Fitting a helical minibinder to a LytTR-type domain

A lone histidine sits on a loop in a patch of protein surface rich in arginine. That patch, on an HTH LytTR-type domain-containing protein from Bacillales, was the target site for a 91-residue minibinder. All structures and outcomes here were computed from predicted interfaces, not measured.

Target sequence: MNLIAQHPYIKVEKKVEGLSQVVIEIDRVIYLYQDKVVTQHREFPIQIVRDFSFREIANEGGMLYLHSTRGVFAYTVKTSPEAFISAYKSHFK

Starting binder: MIITLEEALELLKKAKEKAGKDSKAFQQSYKWLYQDIGELYDQNDGIVTKEEFKEEFRSQLEYLKERKGKGLSKEEYESEVYFLEFFIENA

Modelled complex:
Amino acid sequence: MNLIAQHPYIKVEKKVEGLSQVVIEIDRVIYLYQDKVVTQHREFPIQIVRDFSFREIANEGGMLYLHSTRGVFAYTVKTSPEAFISAYKSHFK
Amino acid sequence: MIITLEEALELLKKAKEKAGKDSKAFQQSYKWLYQDIGELYDQNDGIVTKEEFKEEFRSQLEYLKERKGKGLSKEEYESEVYFLEFFIENA
């Protein structure tokens, strides 16, 4: 299988340590293949993927949205996913 | 009351066994919901109450019904509805 693109995303956990909350970031990757998009818990057949969009929240970081026929899926990114999005659009649009 | 990941996956297996179906659409729904369960427990750090479990799959069922005829075949839709209703009723 040929990997077309990938981009790091995070899962944010809030844990209680004594009397305060601690925020923990778990590193993950979204992968774009010719036939699918793969995340930590889910494979999206490429046929159900309609588009990707990005909402910038901080300089370079924000929310990457995967728009599918089965819903919209959101991924917290710390760096701009524009190269990932461009790769998707170049291959499938 | 807490439903463990293991109990949730067992519920999925029971739904599959009760249906006795092995169509492509049914297998796809099983795989998708297996992934849904994994994601739900990940998002909640392994702790999901019965109420949260039911509410999640009720929300998915409502979304699915609003989109009936949009991108899913009848068989795909019916397979997904079967599993979602089983979870809501039997959790």
């Amino acid at each position: 299988m040929n990997l077309i693109a990938q981009h790091p995303y995070i899962k944010v956990e809030k844990k209680v340590e004594g009397l305060s909350q601690v925020v923990i970031e778990i590193d993950r990757v979204i992968y774009l293949y010719q036939d699918k998009v793969v995340t930590q818990h889910r494979e999206f057949p490429i046929q159900i993927v309609r588009d990707f969009s990005f909402r910038e929240i901080a300089n370079e970081g924000g929310m990457l949205y995967l728009h599918s026929t089965r819903g919209v899926f959101a991924y917290t990114v710390k760096t701009s996913p524009e190269a990932f999005i461009s790769a998707y659009k170049s291959h499938f649009k | 009351m807490i439903i463990t990941l293991e109990e949730a996956l067992e519920l999925l297996k029971k739904a599959k066994e009760k249906a006795g179906k092995d169509s492509k659409a049914f297998q796809q729904s099983y795989k998708w919901l297996y992934q849904d369960i994994g994601e739900l427990y990940d998002q909640n750090d392994g702790i999901v109450t019965k109420e949260e479990f039911k509410e999640e799959f009720r929300s998915q069922l409502e979304y699915l019904k609003e989109r009936k005829g949009k991108g899913l075949s009848k068989e795909e839709y019916e397979s997904e509805v079967y599993f979602l209703e089983f979870f809501i009723e039997n959790a």

At the start, the binder's second helix lay along target His41, Arg42 and Glu43 and reached Lys11 and Arg28. Its third and fourth helices met the target loop carrying Thr69 and Arg70. Each variant was made from the current lead, the best design up to that point.

The first variant changed binder Gly38 to Ile, Glu39 to Gln and Asp42 to Trp, all in the second helix. Gly38 had grazed target His41, Glu39 had formed a salt bridge with Arg42, and Asp42 had engaged Lys11, Arg28 and His41. It came out far behind in the prediction, with no reliable placement on the target. Losing acids beside a basic surface probably hurt, though the replacements cannot be judged separately.

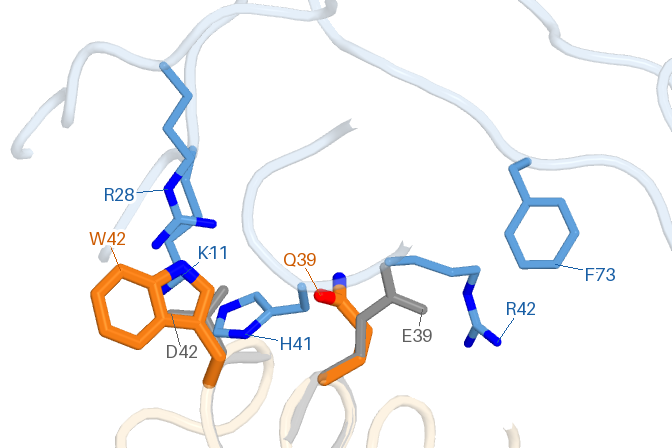
Asp42 to Trp and Glu39 to Gln on the earlier pose, with old side chains gray, new ones orange, and target Lys11, Arg28, His41 and Arg42 blue. Here and below, any dashes link polar atoms that lie close in one sampled model; the text counts only contacts that most of the models share.

Next came Lys70 to Glu, at a binder loop position with no lasting target contact. This came out ahead and became the current lead. Glu70 only brushed target Thr69, while binder Leu72 settled against target Arg70. The contacts explain little, but a negative charge may suit this basic neighborhood better.

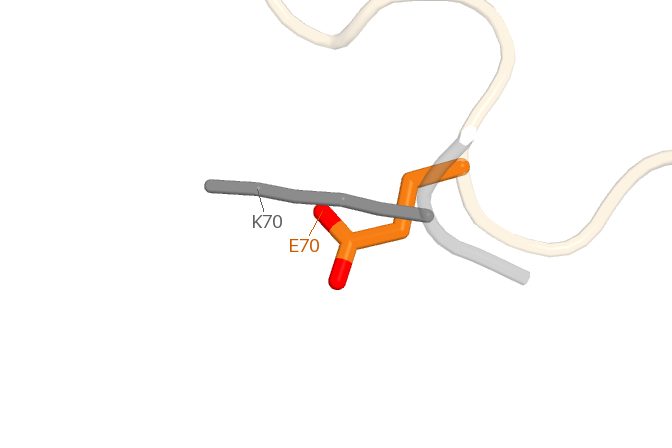
Lys70 to Glu in a binder loop.

Binder Asp42 to Phe replaced the acid that paired with target Arg28 and hydrogen bonded to His41 and Lys11. The prediction put it far behind and found no dependable pose. An aromatic ring presumably could not stand in for a small, charged group in that polar cluster.

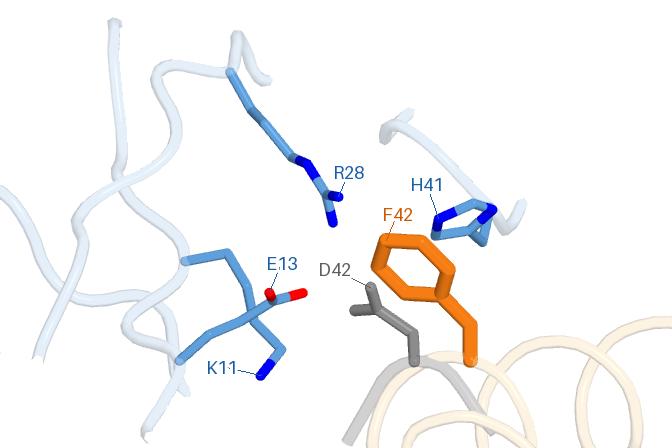
Asp42 to Phe near target Lys11, Glu13, Arg28 and His41.

Another variant combined binder Gly38 to Glu, Asp45 to Asn and Gln60 to Met. Gly38 had skimmed target His41, the loop residue Asp45 had paired with Lys11 while lying near Glu13, and Gln60 in the third helix had no regular partner. The combination came out ahead, and all three were kept. Glu38 rested on His41, Asn45 hydrogen bonded to Lys11, and binder Asp42 gained a salt bridge to that lysine, while Met60 stayed unengaged. Relief of repulsion from target Glu13 is one possible contribution.

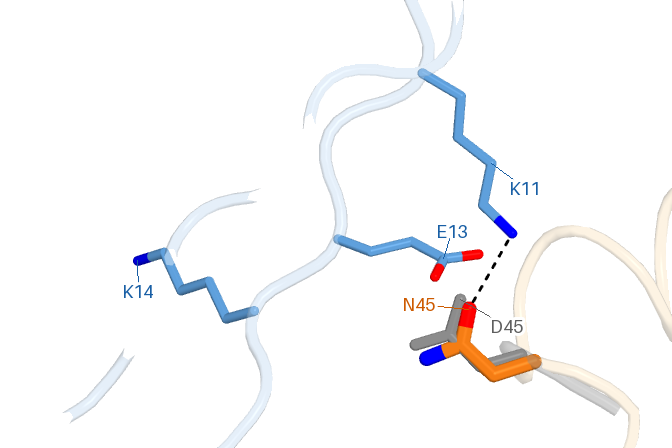
Asp45 to Asn beside target Lys11, Glu13 and Lys14.

Binder Arg67 to Asn altered a third-helix residue that by then had no consistent hold on the target. It finished ahead in the prediction and was carried forward. Asn67 lay against target Thr69 and hydrogen bonded to its backbone. Binder Tyr63 gained contacts with target Ser68 and Val72, and binder Glu70 paired with target Arg50. The shorter, neutral side chain may have let this region sit closer.

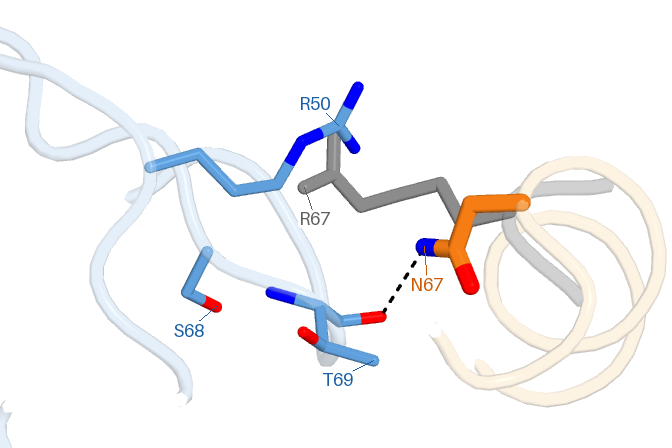
Arg67 to Asn near target Arg50, Ser68 and Thr69, with the old binder laid onto the new pose.

The following variant changed binder Asn67 to His, Glu70 to Gln and Gly71 to Leu. Asn67 and Glu70 had both bonded to target Thr69, Glu70 also to Arg50, and Gly71 had lightly touched Gln47, Ile48 and Thr69. This set came out behind. His67 and Gln70 held no stable contacts, and Leu71 merely grazed Thr69, suggesting that the lost polar bonds mattered.

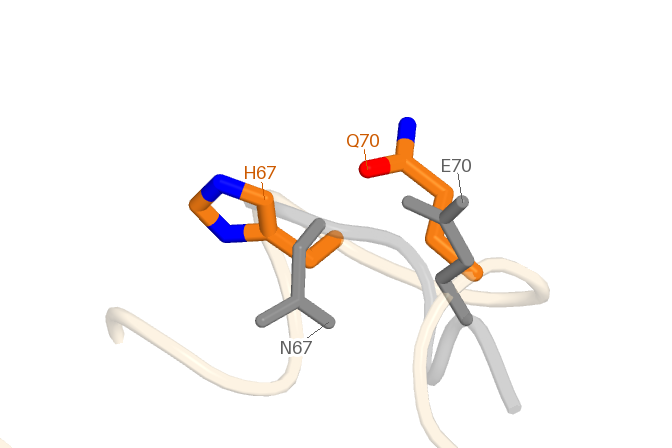
Asn67 to His and Glu70 to Gln, with the old binder laid onto the new pose.

In the binder's fourth helix, Glu80 to Asp shortened an acid paired with target Arg70. It fell far behind in the prediction. Its own salt bridge survived, but binder Asp36 lost its bridge to Arg70, and Tyr63 its bond to target Ser68. Reaching the arginine with a shorter side chain may have disturbed the surrounding fit.

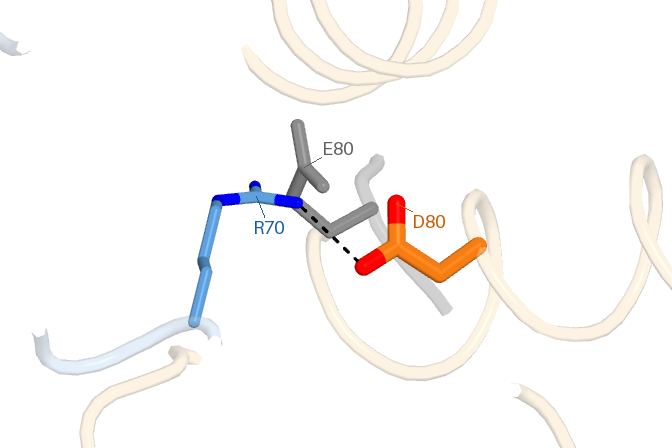
Glu80 to Asp beside target Arg70.

Binder Asp42 to Glu lengthened the acid held among target Lys11, Arg28 and His41. The variant came out behind. Glu42 kept the bonds to Arg28 and His41 but lost those to Lys11, as did binder Asn45. The cluster seemed sensitive to length as well as charge.

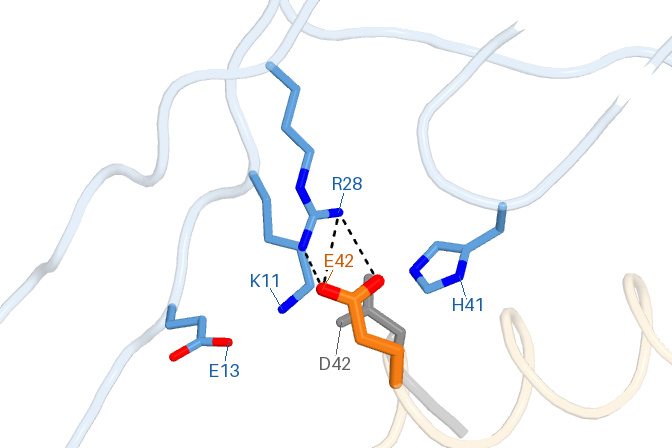
Asp42 to Glu among target Lys11, Glu13, Arg28 and His41.

Trp32 to Lys replaced a large ring in the binder's second helix that rested on target Pro45, Ile48 and Arg70. The prediction placed it far behind, without a trustworthy pose. Lysine lacks that broad packing surface, and its charge was probably unwelcome beside the arginine.

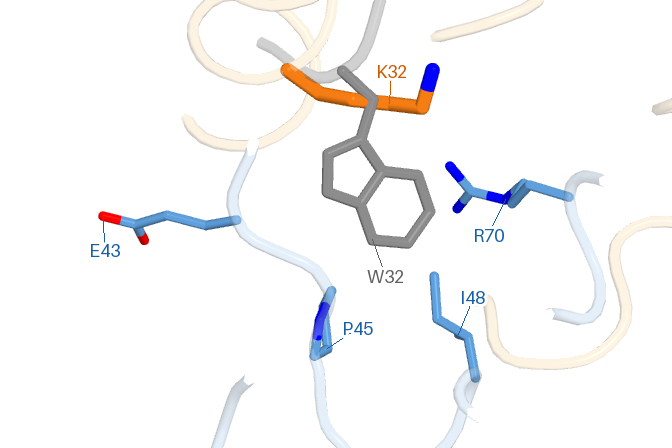
Trp32 to Lys near target Glu43, Pro45, Ile48 and Arg70.

Binder Met60 to Arg changed a residue that only just reached target Arg70. It came out behind the current lead. The new arginine sat close to target Arg42, making repulsion a likely cause.

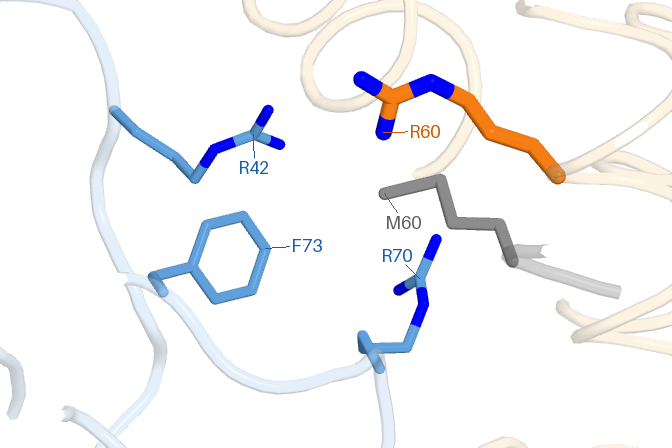
Met60 to Arg near target Arg42, Arg70 and Phe73.

Binder Gln35 to Glu, Asp42 to Glu and Met60 to Gln were then tried together. Gln35 had lain against target His41 and Arg42 and bonded to the backbone of Glu43, Asp42 had held Lys11, Arg28 and His41, and Met60 had brushed Arg70. The trio landed far behind, and its placement was uncertain. Glu42 alone had cost less, so one or both of the other replacements probably added to the damage.

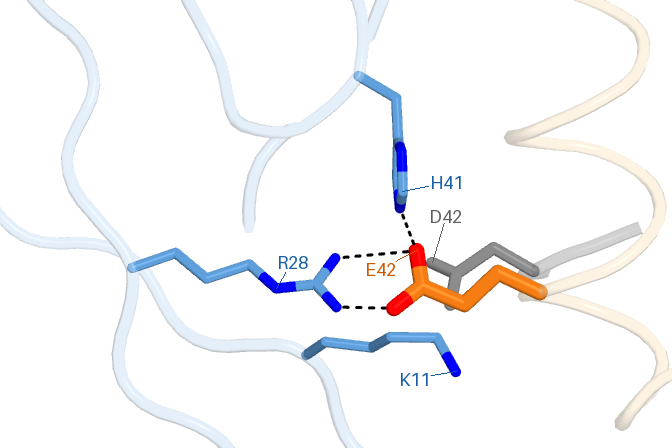
Asp42 to Glu with target Lys11, Arg28 and His41.

Binder Tyr63 to His swapped a ring that bonded to the backbone of target Ser68 and covered Thr69 through Val72. It came out about level in the prediction, and the current lead kept its tyrosine. His63 touched only target Gly71, but binder Asn67 picked up Ser68 and Arg50, which may have compensated.

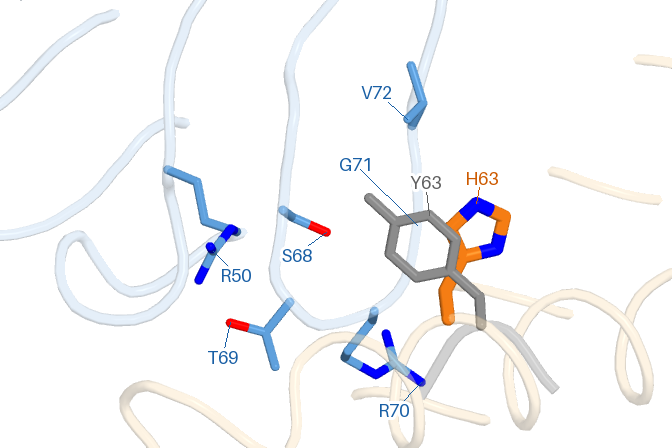
Tyr63 to His beside target Arg50 and Ser68 through Val72.

Back in the second helix, a variant changed binder Glu38 to Gln, Glu39 to Lys and Asp42 to Tyr. All three acids had touched target His41, Glu38 only faintly, with Glu39 also bridging to Arg42 and Asp42 to Lys11 and Arg28. It came out far behind and could not be placed with confidence. Trading these acids for neutral and positive groups likely spoiled the charge match.

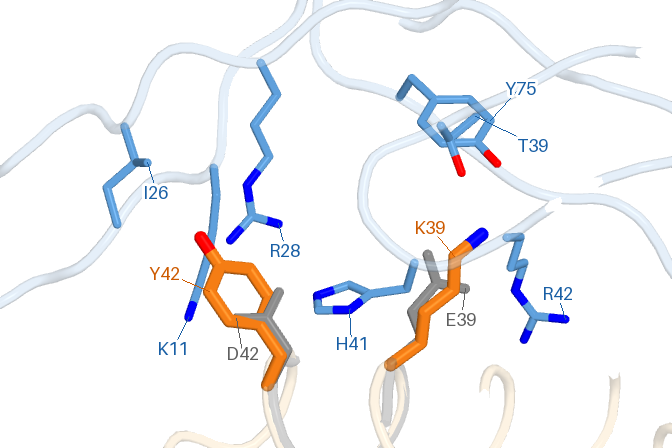
Asp42 to Tyr and Glu39 to Lys on the earlier pose, near target Lys11, Arg28, His41 and Arg42.

Binder Leu64 to Asp put an acid where a third-helix leucine had leaned on target Thr69. The prediction left it behind. Asp64 found no stable partner, the binder shifted, and its Asp42 lost the hydrogen bond to target His41. The nonpolar contact may have helped to seat the helix.

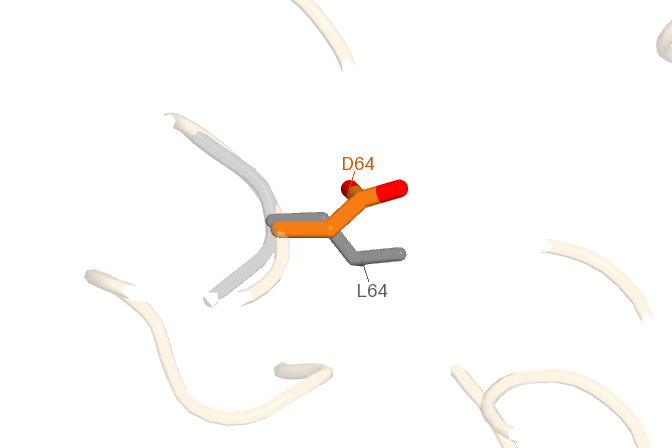
Leu64 to Asp, with the old binder laid onto the new pose.

Binder Glu38 to Gly, Asn45 to Asp and Asn67 to Arg restored three starting residues. Glu38 had grazed target His41, while the asparagines had hydrogen bonded to Lys11 and Thr69, respectively. This variant came out behind. Asp45 regained its bridge to Lys11 but again faced target Glu13, and Arg67 made no lasting contact, consistent with a preference for neutral side chains at these two positions.

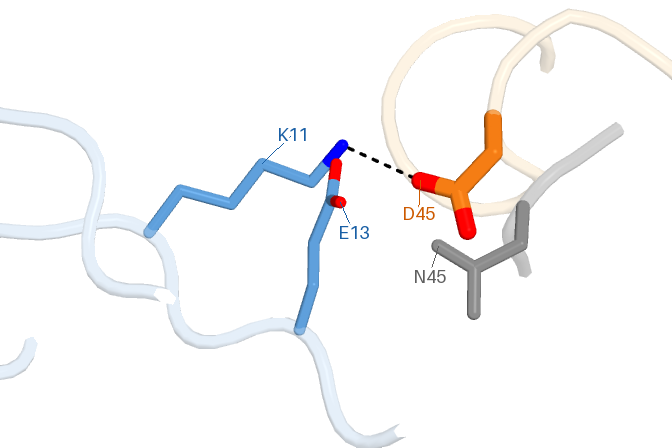
Asn45 to Asp beside target Lys11 and Glu13.

Binder Trp32 to Ala removed the ring lying on target Pro45, Ile48 and Arg70. It ended up far behind in the prediction. Ala32 scarcely reached Arg70, and bonds to target His41, Arg42 and Thr69 disappeared elsewhere. Since alanine adds no charge, the missing ring likely accounted for much of the loss with lysine too.

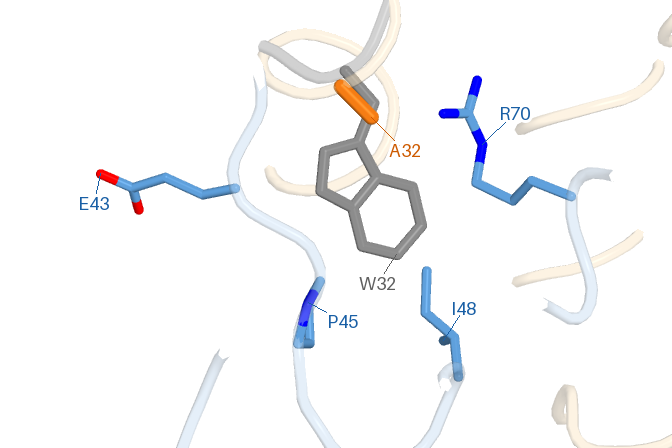
Trp32 to Ala near target Glu43, Pro45, Ile48 and Arg70.

The best design overall therefore carried Gly38 to Glu, Asp45 to Asn, Gln60 to Met, Arg67 to Asn and Lys70 to Glu. It came out far ahead of the starting binder, with a confidently predicted interface.

Final binder: MIITLEEALELLKKAKEKAGKDSKAFQQSYKWLYQDIEELYDQNNGIVTKEEFKEEFRSMLEYLKENKGEGLSKEEYESEVYFLEFFIENA

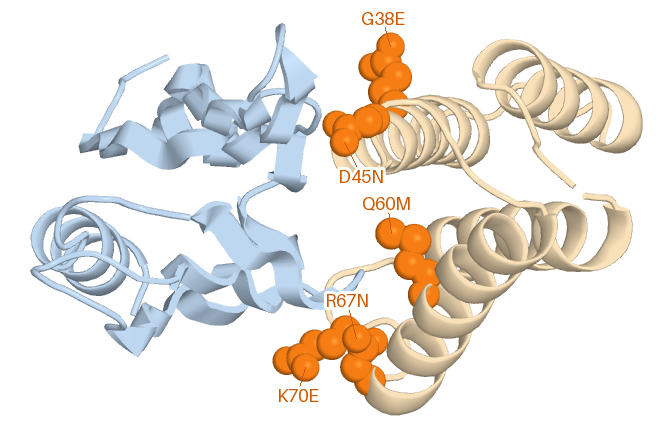
The final complex, with the target pale blue, the binder pale orange and side chains that differ from the start as orange spheres.

For this target, the predictions favored a binder anchored by a large aromatic ring at position 32 and by acids of particular lengths: Asp42 for target Lys11, Arg28 and His41, and Glu80 for target Arg70. Binder Glu70 was preferred to lysine near target Arg50. Binder Gln35, Asp36 and Glu39 lined target Arg42, though none was tested alone. Against target Thr69, the predictions favored nonpolar Leu64 and small, neutral Asn67, while position 63 accepted either tyrosine or histidine. Neutral Asn45 appeared to suit the spot beside target Glu13, on evidence from combined replacements only.

The predictions disfavored losing the binder's tryptophan, putting rings at position 42, changing the length of either anchoring acid, or placing a positive charge at position 60. Even on this basic surface, an acid in place of Leu64 fared worse, so negative charge seemed most useful where it could reach a positive partner.